Interviewer: The target is the phage gp6-like head-tail connector protein from Acinetobacter.

Its sequence is: MSDYNITLEKLKQYLSVVHSRDDQFIESLIQVAIEDVQNCIDRRFDDPTTWGNIALVDPSNNIPAPLEAAVKMVVDDLYHNRSTQFDKSLFDNKTFTRLFSPYRKMGV

The starting minibinder is: DDDDDDADDDGEGGGARRRRRRRRRRLRRYRRIYLALKEVLEAWEKNGHFPGISRELLLEMMEDTEEEMAEVLQ

The two are predicted to dock like this:
Amino acid sequence: MSDYNITLEKLKQYLSVVHSRDDQFIESLIQVAIEDVQNCIDRRFDDPTTWGNIALVDPSNNIPAPLEAAVKMVVDDLYHNRSTQFDKSLFDNKTFTRLFSPYRKMGV
Amino acid sequence: DDDDDDADDDGEGGGARRRRRRRRRRLRRYRRIYLALKEVLEAWEKNGHFPGISRELLLEMMEDTEEEMAEVLQ
């Protein structure tokens, strides 16, 4: 199963990458970013028992637009700031925090 | 040209050129964030609301991103 509505093509468009030389690298970053966002919200897209009272993933396997944007921001940080940990700059970014915070599990 | 000045920097390796490239990369990143937020706002208005995210909050995040871009440009 492909990973939700987050495709290589979407990320390449977001990053403005027109060549294919980094395709595998970007795909690996997408997986890392999905994991990081899941850790931020303490919920798993593939485990409905973690969703609580929200429909985190829809029947078409799409995640909410704010979480998609959060994943794009993580991939962007990893792709362009490879020597700098994304958690130092991105975690302090109010936009990133505000995008995922409403989806956080209560108490975390 | 999202690779900044790396292709343009083949003739001069000075610190000023690298600082200008970093500034342009930061601007492009903030612009990408702004556009992503605009897409979220459009999804909010078109397909329905998201839990815990108001239209006002999205607009505030876009304003904050614009302020970051303005600080880089000064």
């Amino acid at each position: 199963m492909s990973d939700y509505n987050i495709t290589l093509e979407k990320l390449k468009q977001y990053l403005s990458v027109v060549h294919s030389r980094d395709d595998q690298f970007i795909e690996s970053l997408i997986q890392v970013a999905i994991e990081d966002v899941q850790n931020c919200i303490d919920r798993r897209f593939d485990d409905p028992t973690t969703w609580g009272n929200i429909a985190l993933v829809d029947p078409s396997n799409n995640i909410p637009a704010p979480l998609e944007a959060a994943v794009k921001m993580v991939v962007d940080d990893l792709y362009h700031n490879r020597s700098t940990q994304f958690d130092k700059s991105l975690f302090d970014n109010k936009t990133f925090t505000r995008l995922f915070s409403p989806y956080r599990k209560m108490g975390v | 040209d999202d690779d900044d000045d790396d292709a343009d920097d083949d003739g001069e390796g000075g610190g000023a050129r690298r600082r200008r490239r970093r500034r342009r990369r930061r601007l492009r990143r903030y612009r990408r964030i702004y556009l992503a937020l605009k897409e979220v706002l459009e999804a909010w208005e078109k397909n329905g609301h998201f839990p815990g995210i108001s239209r006002e909050l999205l607009l505030e995040m876009m304003e904050d991103t614009e302020e970051e871009m303005a600080e880089v440009l000064q």

Designer: Every structure and effect here is predicted, and none rests on binding measurements.

Interviewer: With Pro51→Tyr and Met61→Gln, is the binder predicted to become less sticky toward the target?

Designer: Yes, far less, with no reliable pose. In the starting design, loop residue Pro51 rests on the target's Tyr103, and Met61 in the second helix lies against the target's Thr95 and Arg98. Either change could disturb that packing.

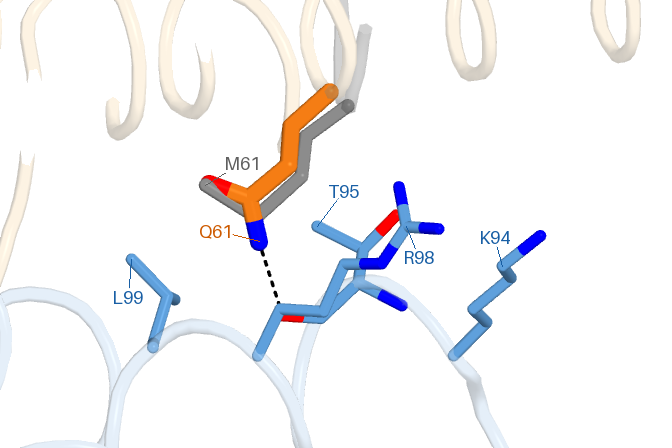
Binder Met61→Gln near the target's Lys94, Thr95, Arg98 and Leu99, with the old side chain gray, the new one orange and target residues blue. Throughout, dashed lines are the polar contacts of just the one model drawn; the text follows the consensus of the predictions, so the two can differ.

Interviewer: Do Arg28→His and Phe50→Leu enhance predicted affinity over the current lead, our starting design?

Designer: No, it is comparable. Position 28, in the first helix, makes no lasting contact either way. In the loop, Phe50 covers the target's Ala65 and Pro66, while the smaller leucine keeps only Pro66, apparently at little cost.

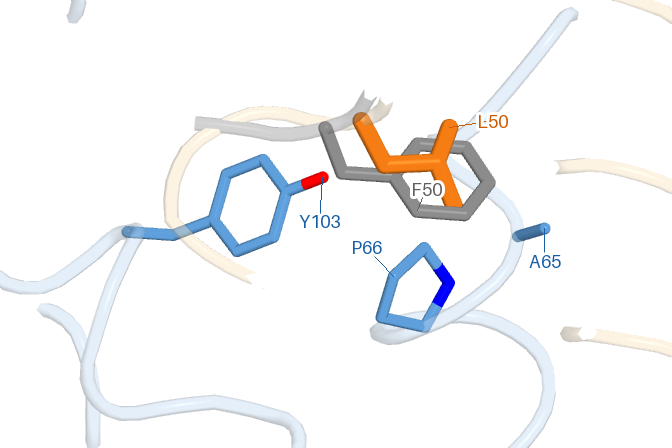
Binder Phe50→Leu beside the target's Ala65, Pro66 and Tyr103.

Interviewer: How should a candidate with Asp2→Asn and Met61→Gln rank in predicted binding?

Designer: Below the lead. Position 2 stays off the target. Gln61 retains methionine's contacts and hydrogen-bonds to the target's Thr95, but binder residues Glu60 and Asp64 lose their salt bridges to the target's Arg98, which may outweigh the gain. Since a pose survives here, Tyr51 probably contributed to the earlier collapse.

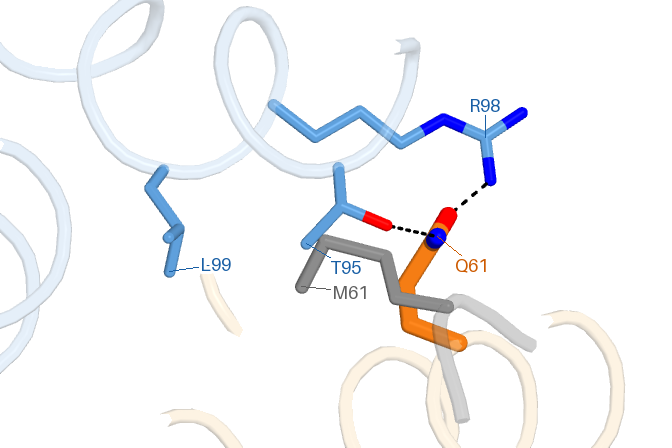
Binder Met61→Gln with the target's Thr95, Arg98 and Leu99.

Interviewer: Would the binder be expected to bind better or worse after Arg28→Asp and Glu39→Lys?

Designer: Worse, apparently. Position 28 again has no steady partner. Glu39, in the first helix, forms a salt bridge with the target's Lys72, and lysine cannot replace it. Putting like charges together is the likelier cause, though the substitutions come as a pair.

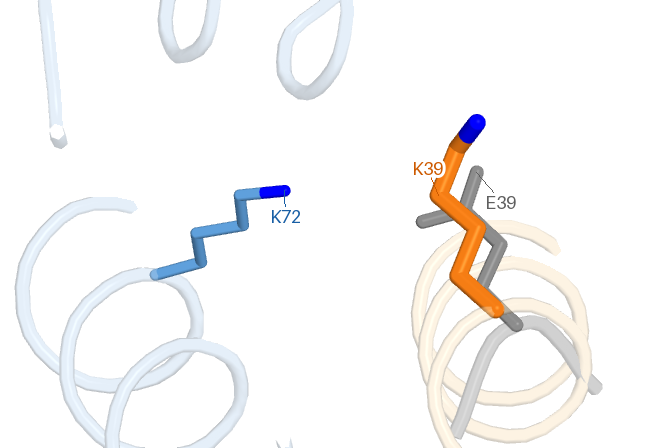
Binder Glu39→Lys near the target's Lys72.

Interviewer: Does Glu60→Asp weaken or strengthen the modelled association?

Designer: It does neither. Aspartate is a carbon shorter but still reaches from the second helix to pair with the target's Arg98, so the lead stands.

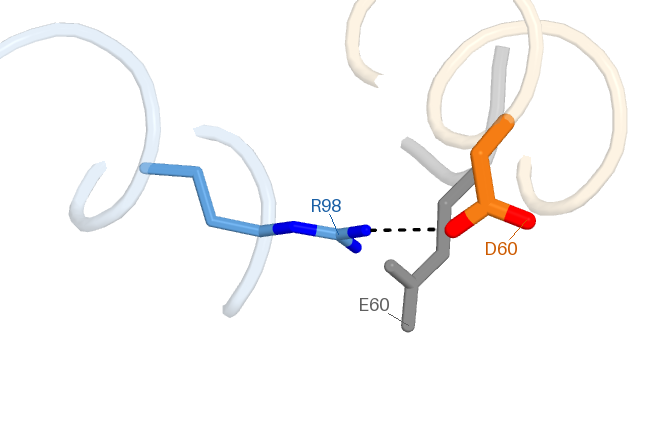
Binder Glu60→Asp beside the target's Arg98.

Interviewer: Does Arg25→Leu make the binder less sticky in the predictions?

Designer: No, about equally sticky. Neither side chain holds on to the target from this part of the first helix, so trading charge for hydrocarbon seems to matter little.

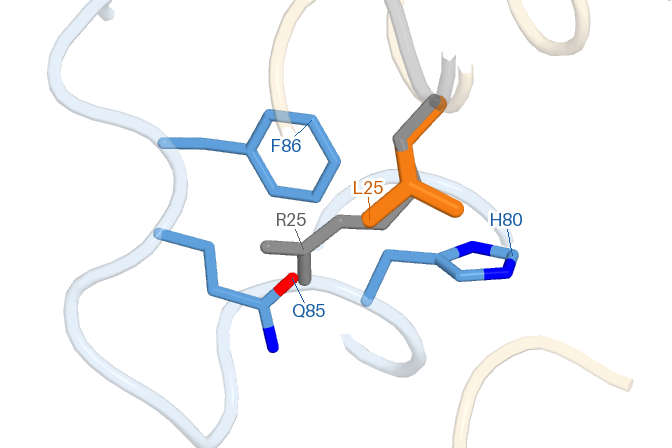
Binder Arg25→Leu with the target's His80, Gln85 and Phe86.

Interviewer: Is affinity predicted to be enhanced with Tyr30→Leu and Phe50→Tyr?

Designer: Yes, and this candidate becomes the current lead. Tyr50 keeps the ring against the target's Ala65 and Pro66 and extends to its Pro64, while binder Ile53 picks up the target's Leu99. Aromatic rings sit well on proline, which may explain the gain. Position 30 in the first helix has no steady contact before or after, but could help indirectly.

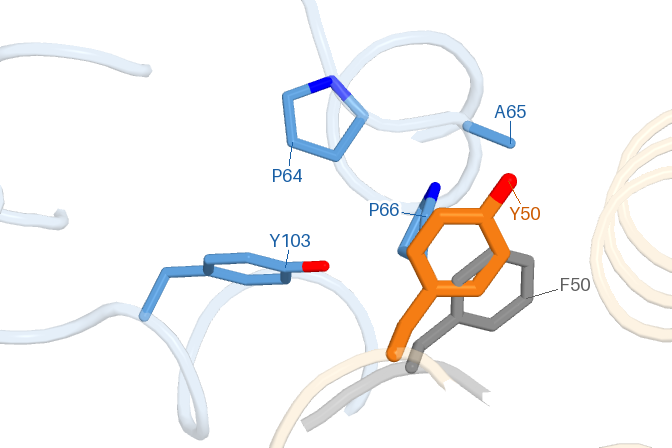
Binder Phe50→Tyr with the target's Pro64, Ala65, Pro66 and Tyr103.

Interviewer: Where do the predictions rank Arg32→Met with Val40→Ile?

Designer: Far below the lead, without a trustworthy pose. Both sit in the first helix. Arg32 lies along the target's Tyr14 and Leu15 and pairs with its Asp76, while Val40 nestles against the target's Ala65 and Pro66. Methionine lacks the charge, and isoleucine may crowd a tight spot; their effects cannot be separated.

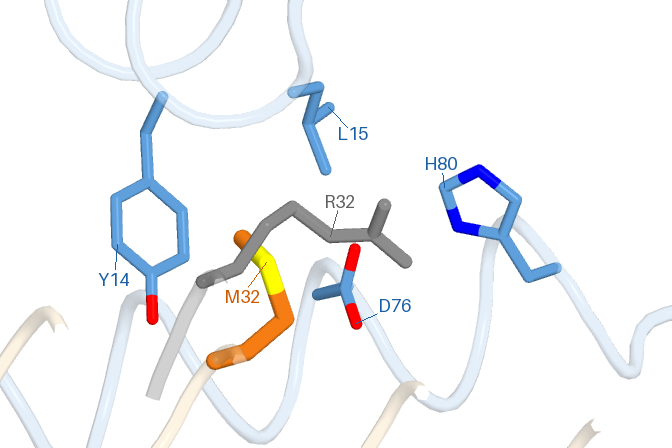
Binder Arg32→Met near the target's Tyr14, Leu15, Asp76 and His80.

Interviewer: Should we expect better or worse binding after Leu37→Ile and Val40→Thr?

Designer: Much worse. From the first helix, Leu37 reaches the target's Thr95 and Leu99, whereas isoleucine keeps only Thr95. Thr40 retains valine's contacts but brings a hydroxyl to a nonpolar patch. The binder's loop also loosens, with Pro51 leaving the target's Tyr103 and Ile53 leaving its Leu99. Shape and polarity could both contribute.

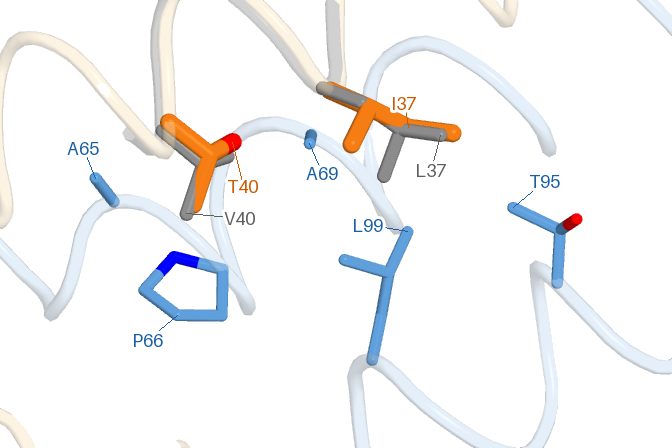
Binder Val40→Thr and Leu37→Ile with the target's Ala65, Pro66, Ala69, Thr95 and Leu99.

Interviewer: Do Asp2→Ser and Ile33→Phe weaken or strengthen the predicted association?

Designer: Neither. Position 2 remains uninvolved. In the first helix, Ile33 leans on the target's Met73, and phenylalanine keeps that contact while reaching the target's Leu90. There seems to be room for a ring, but no clear reward.

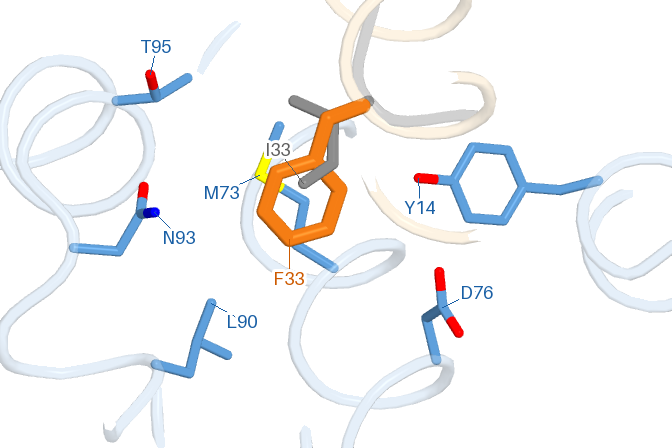
Binder Ile33→Phe among the target's Tyr14, Met73, Asp76, Leu90, Asn93 and Thr95.

Interviewer: With Arg32→Ile alone, is the binder expected to be less sticky?

Designer: Yes, less sticky. Isoleucine still touches the target's Tyr14 and Asp76, but loses its Leu15 and cannot form the salt bridge. New packing by neighboring binder residues does not compensate, suggesting that arginine's reach and charge both suit this site.

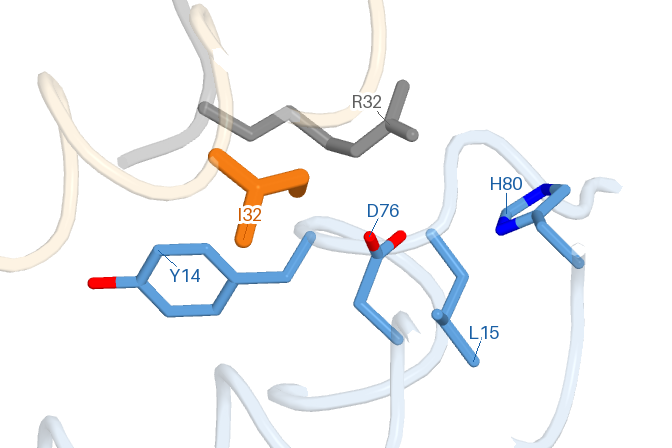
Binder Arg32→Ile with the target's Tyr14, Leu15, Asp76 and His80.

Interviewer: Does Leu37→Phe show enhanced affinity in the predictions?

Designer: No, it is greatly diminished. The ring keeps the target's Thr95 and Leu99 and adds its Met73, yet binder Ile53 loses Leu99. Together with the isoleucine candidate, this suggests a space that suits leucine's particular shape. Touching more residues need not mean fitting better.

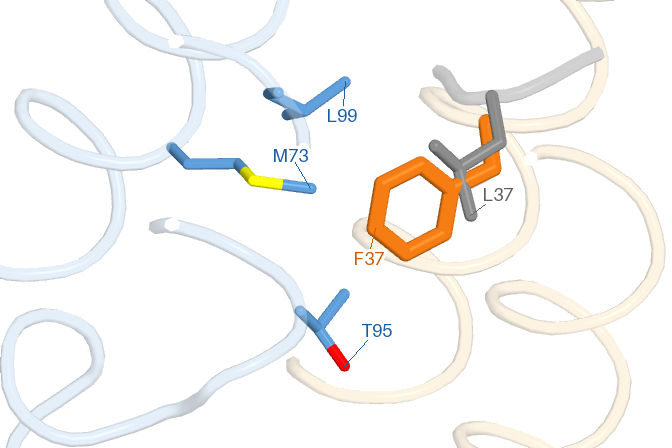
Binder Leu37→Phe against the target's Met73, Thr95 and Leu99.

Interviewer: How does Ala43→Ser rank in computed binding?

Designer: Level with the lead. Both side chains only graze the target's Ala65 from the first helix, so the added hydroxyl probably has little to gain or disrupt.

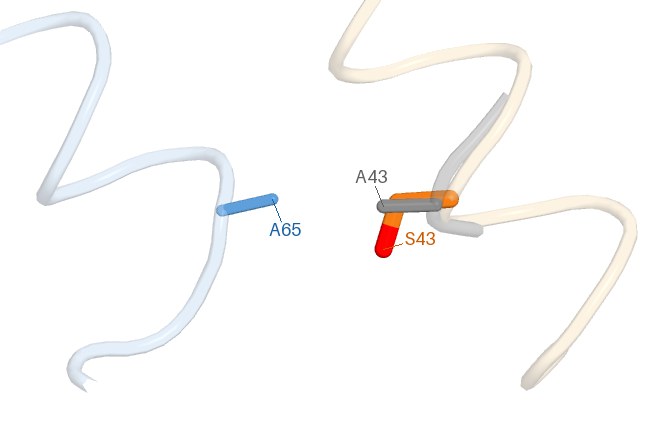
Binder Ala43→Ser near the target's Ala65.

Interviewer: Is binding predicted to be better or worse after Arg29→Glu and Ile33→Asn?

Designer: Worse, and the pose shifts. Arg29, in the first helix, brushes the target's Asp76 and Asp77; glutamate makes no steady contact and may be repelled. Asn33 gives up the target's Met73 to hydrogen-bond with its Asn93 and rest on its Thr95. That polar bond may be poor compensation for hydrophobic packing, though either substitution could be responsible.

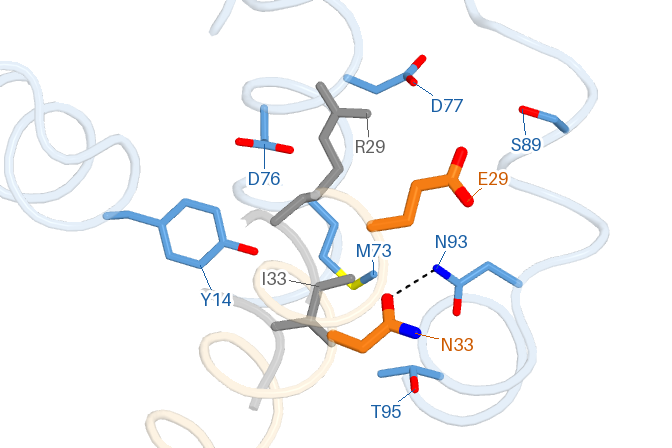
Binder Ile33→Asn and Arg29→Glu with the target's Tyr14, Met73, Asp76, Asp77, Ser89, Asn93 and Thr95.

Interviewer: Does Ala36→Leu weaken or strengthen the modelled association?

Designer: It strengthens it, giving a new lead. Alanine, in the first helix, touches only the target's Tyr14. Leucine keeps that and reaches the target's Ala69, Lys72 and Met73, while binder Met61 gains the target's Leu99. The larger side chain appears to fill a mostly nonpolar hollow that alanine leaves open.

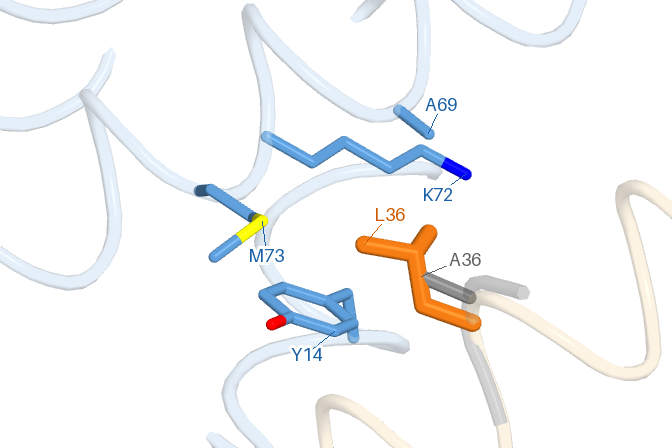
Binder Ala36→Leu among the target's Tyr14, Ala69, Lys72 and Met73.

Interviewer: Would Thr65→Val leave the binder less sticky, as modelled?

Designer: No, equally sticky. These similarly shaped residues just skim the target's Thr95 from the second helix, so replacing a hydroxyl with a methyl seems immaterial.

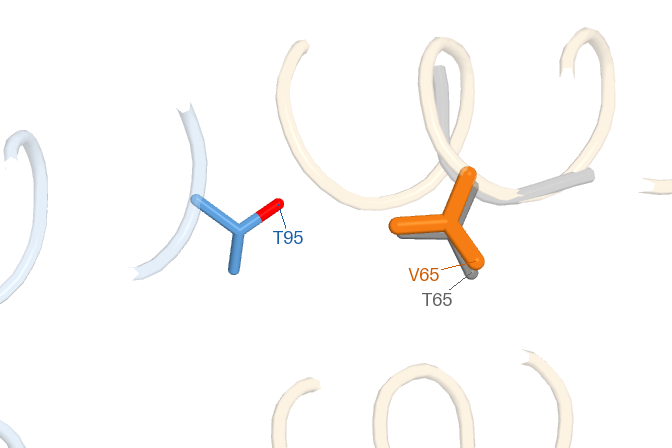
Binder Thr65→Val near the target's Thr95.

Interviewer: Do Leu37→Arg and Pro51→Arg enhance the expected affinity?

Designer: No, it falls sharply, and no dependable pose emerges. In the lead, Leu37 rests on the target's Thr95 and Pro51 on its Tyr103. Long, charged side chains plausibly suit neither spot, and losing proline may also relax the loop, but the pairing leaves the cause open.

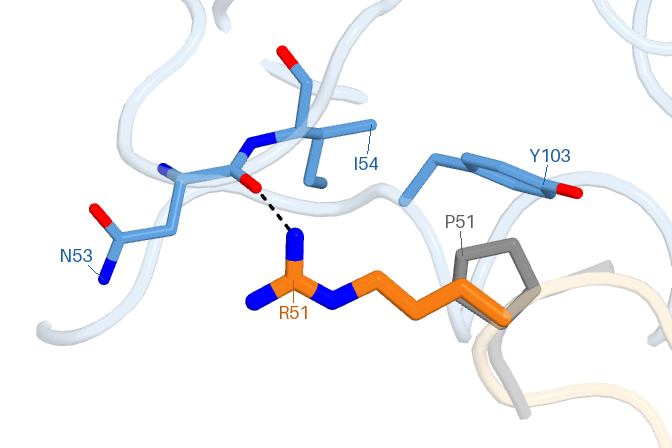
Binder Pro51→Arg near the target's Asn53, Ile54 and Tyr103.

Interviewer: How should Arg29→Lys with Arg32→Glu rank in predicted binding?

Designer: Below the lead. Glu32 keeps the target's Tyr14 but loses its Leu15 and Asp76. Lys29, where arginine made only glancing contact, takes over the Asp76 salt bridge and hydrogen-bonds to Tyr14's backbone. The pose shifts, however: binder Leu36 leaves the target's Tyr14 and Lys72, and binder Leu37 leaves its Thr95. Relocating the bridge seems to cost valuable packing.

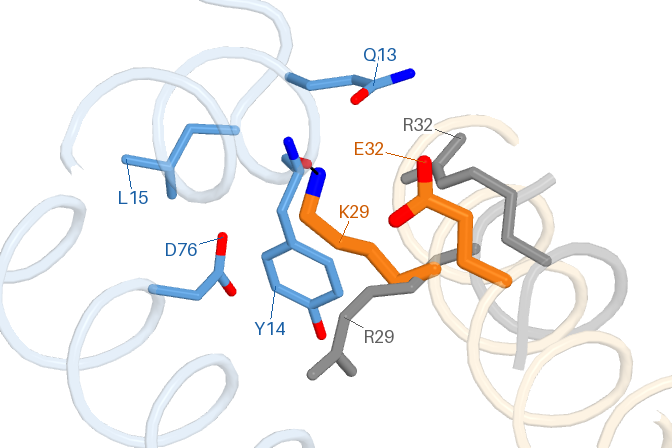
Binder Arg29→Lys and Arg32→Glu with the target's Gln13, Tyr14, Leu15 and Asp76, the old binder laid onto the new pose.

Interviewer: Would predicted binding be better or worse after His49→Pro and Glu60→Gln?

Designer: Better, so both substitutions are kept. The contacts do not explain it: position 49 has no steady partner either way, Gln60 gives up the salt bridge to the target's Arg98, and binder Ile53 loses the target's Leu99. Proline might stiffen the loop helpfully, but neither substitution is seen alone.

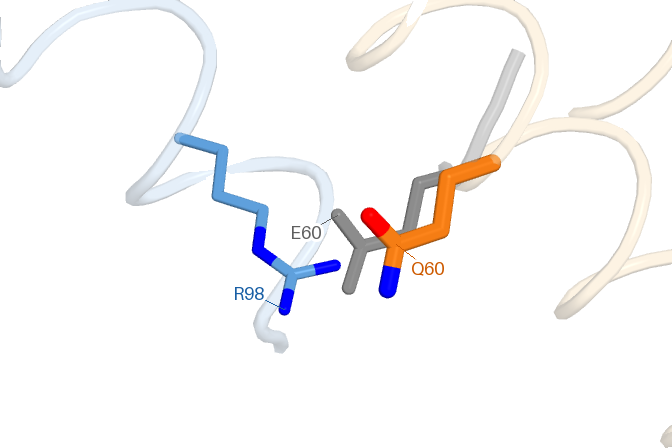
Binder Glu60→Gln near the target's Arg98.

Interviewer: Which design comes out best overall?

Designer: That last candidate, which carries Tyr30→Leu, Ala36→Leu, His49→Pro, Phe50→Tyr and Glu60→Gln. It is predicted to bind far better than the start, with a confidently modelled interface.

Its sequence is: DDDDDDADDDGEGGGARRRRRRRRRRLRRLRRIYLLLKEVLEAWEKNGPYPGISRELLLQMMEDTEEEMAEVLQ

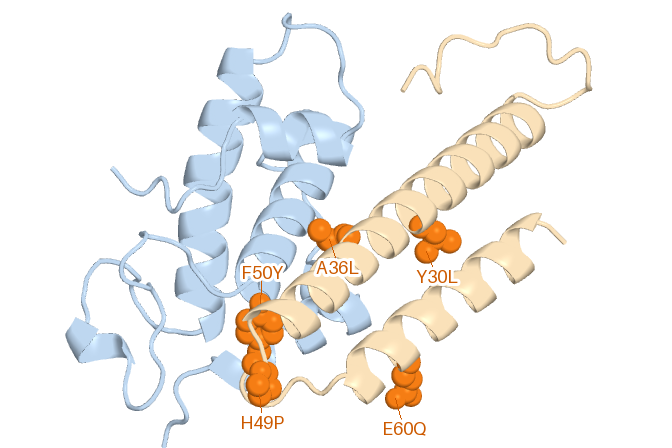
The final complex, with the target pale blue, the binder pale orange and side chains that differ from the start as orange spheres.

Interviewer: What does this target want from a binder?

Designer: The predictions favor closely fitted hydrophobic side chains along the first helix: leucine at 36 in the hollow by the target's Tyr14 and Met73, leucine at 37 against its Thr95, valine at 40 on its Pro66, and isoleucine or phenylalanine at 33. In the binder's loop, they favor Tyr50 over the target's Pro64 to Pro66, Pro51 on its Tyr103, and Ile53 against its Pro66 and Pro102. Binder Met61 covers the target's Thr95, Arg98 and Leu99.

Around that core, they favor complementary charges, pairing binder Arg32, Glu39 and Asp64 with the target's Asp76, Lys72 and Arg98, respectively. The bridge from binder position 60 appears dispensable.

They argue most directly against enlarging Leu37 or removing Arg32's charge. On evidence from paired substitutions, they also discourage reversing the charge at 39, replacing Val40 or Pro51, and putting polar side chains at 33 or 61.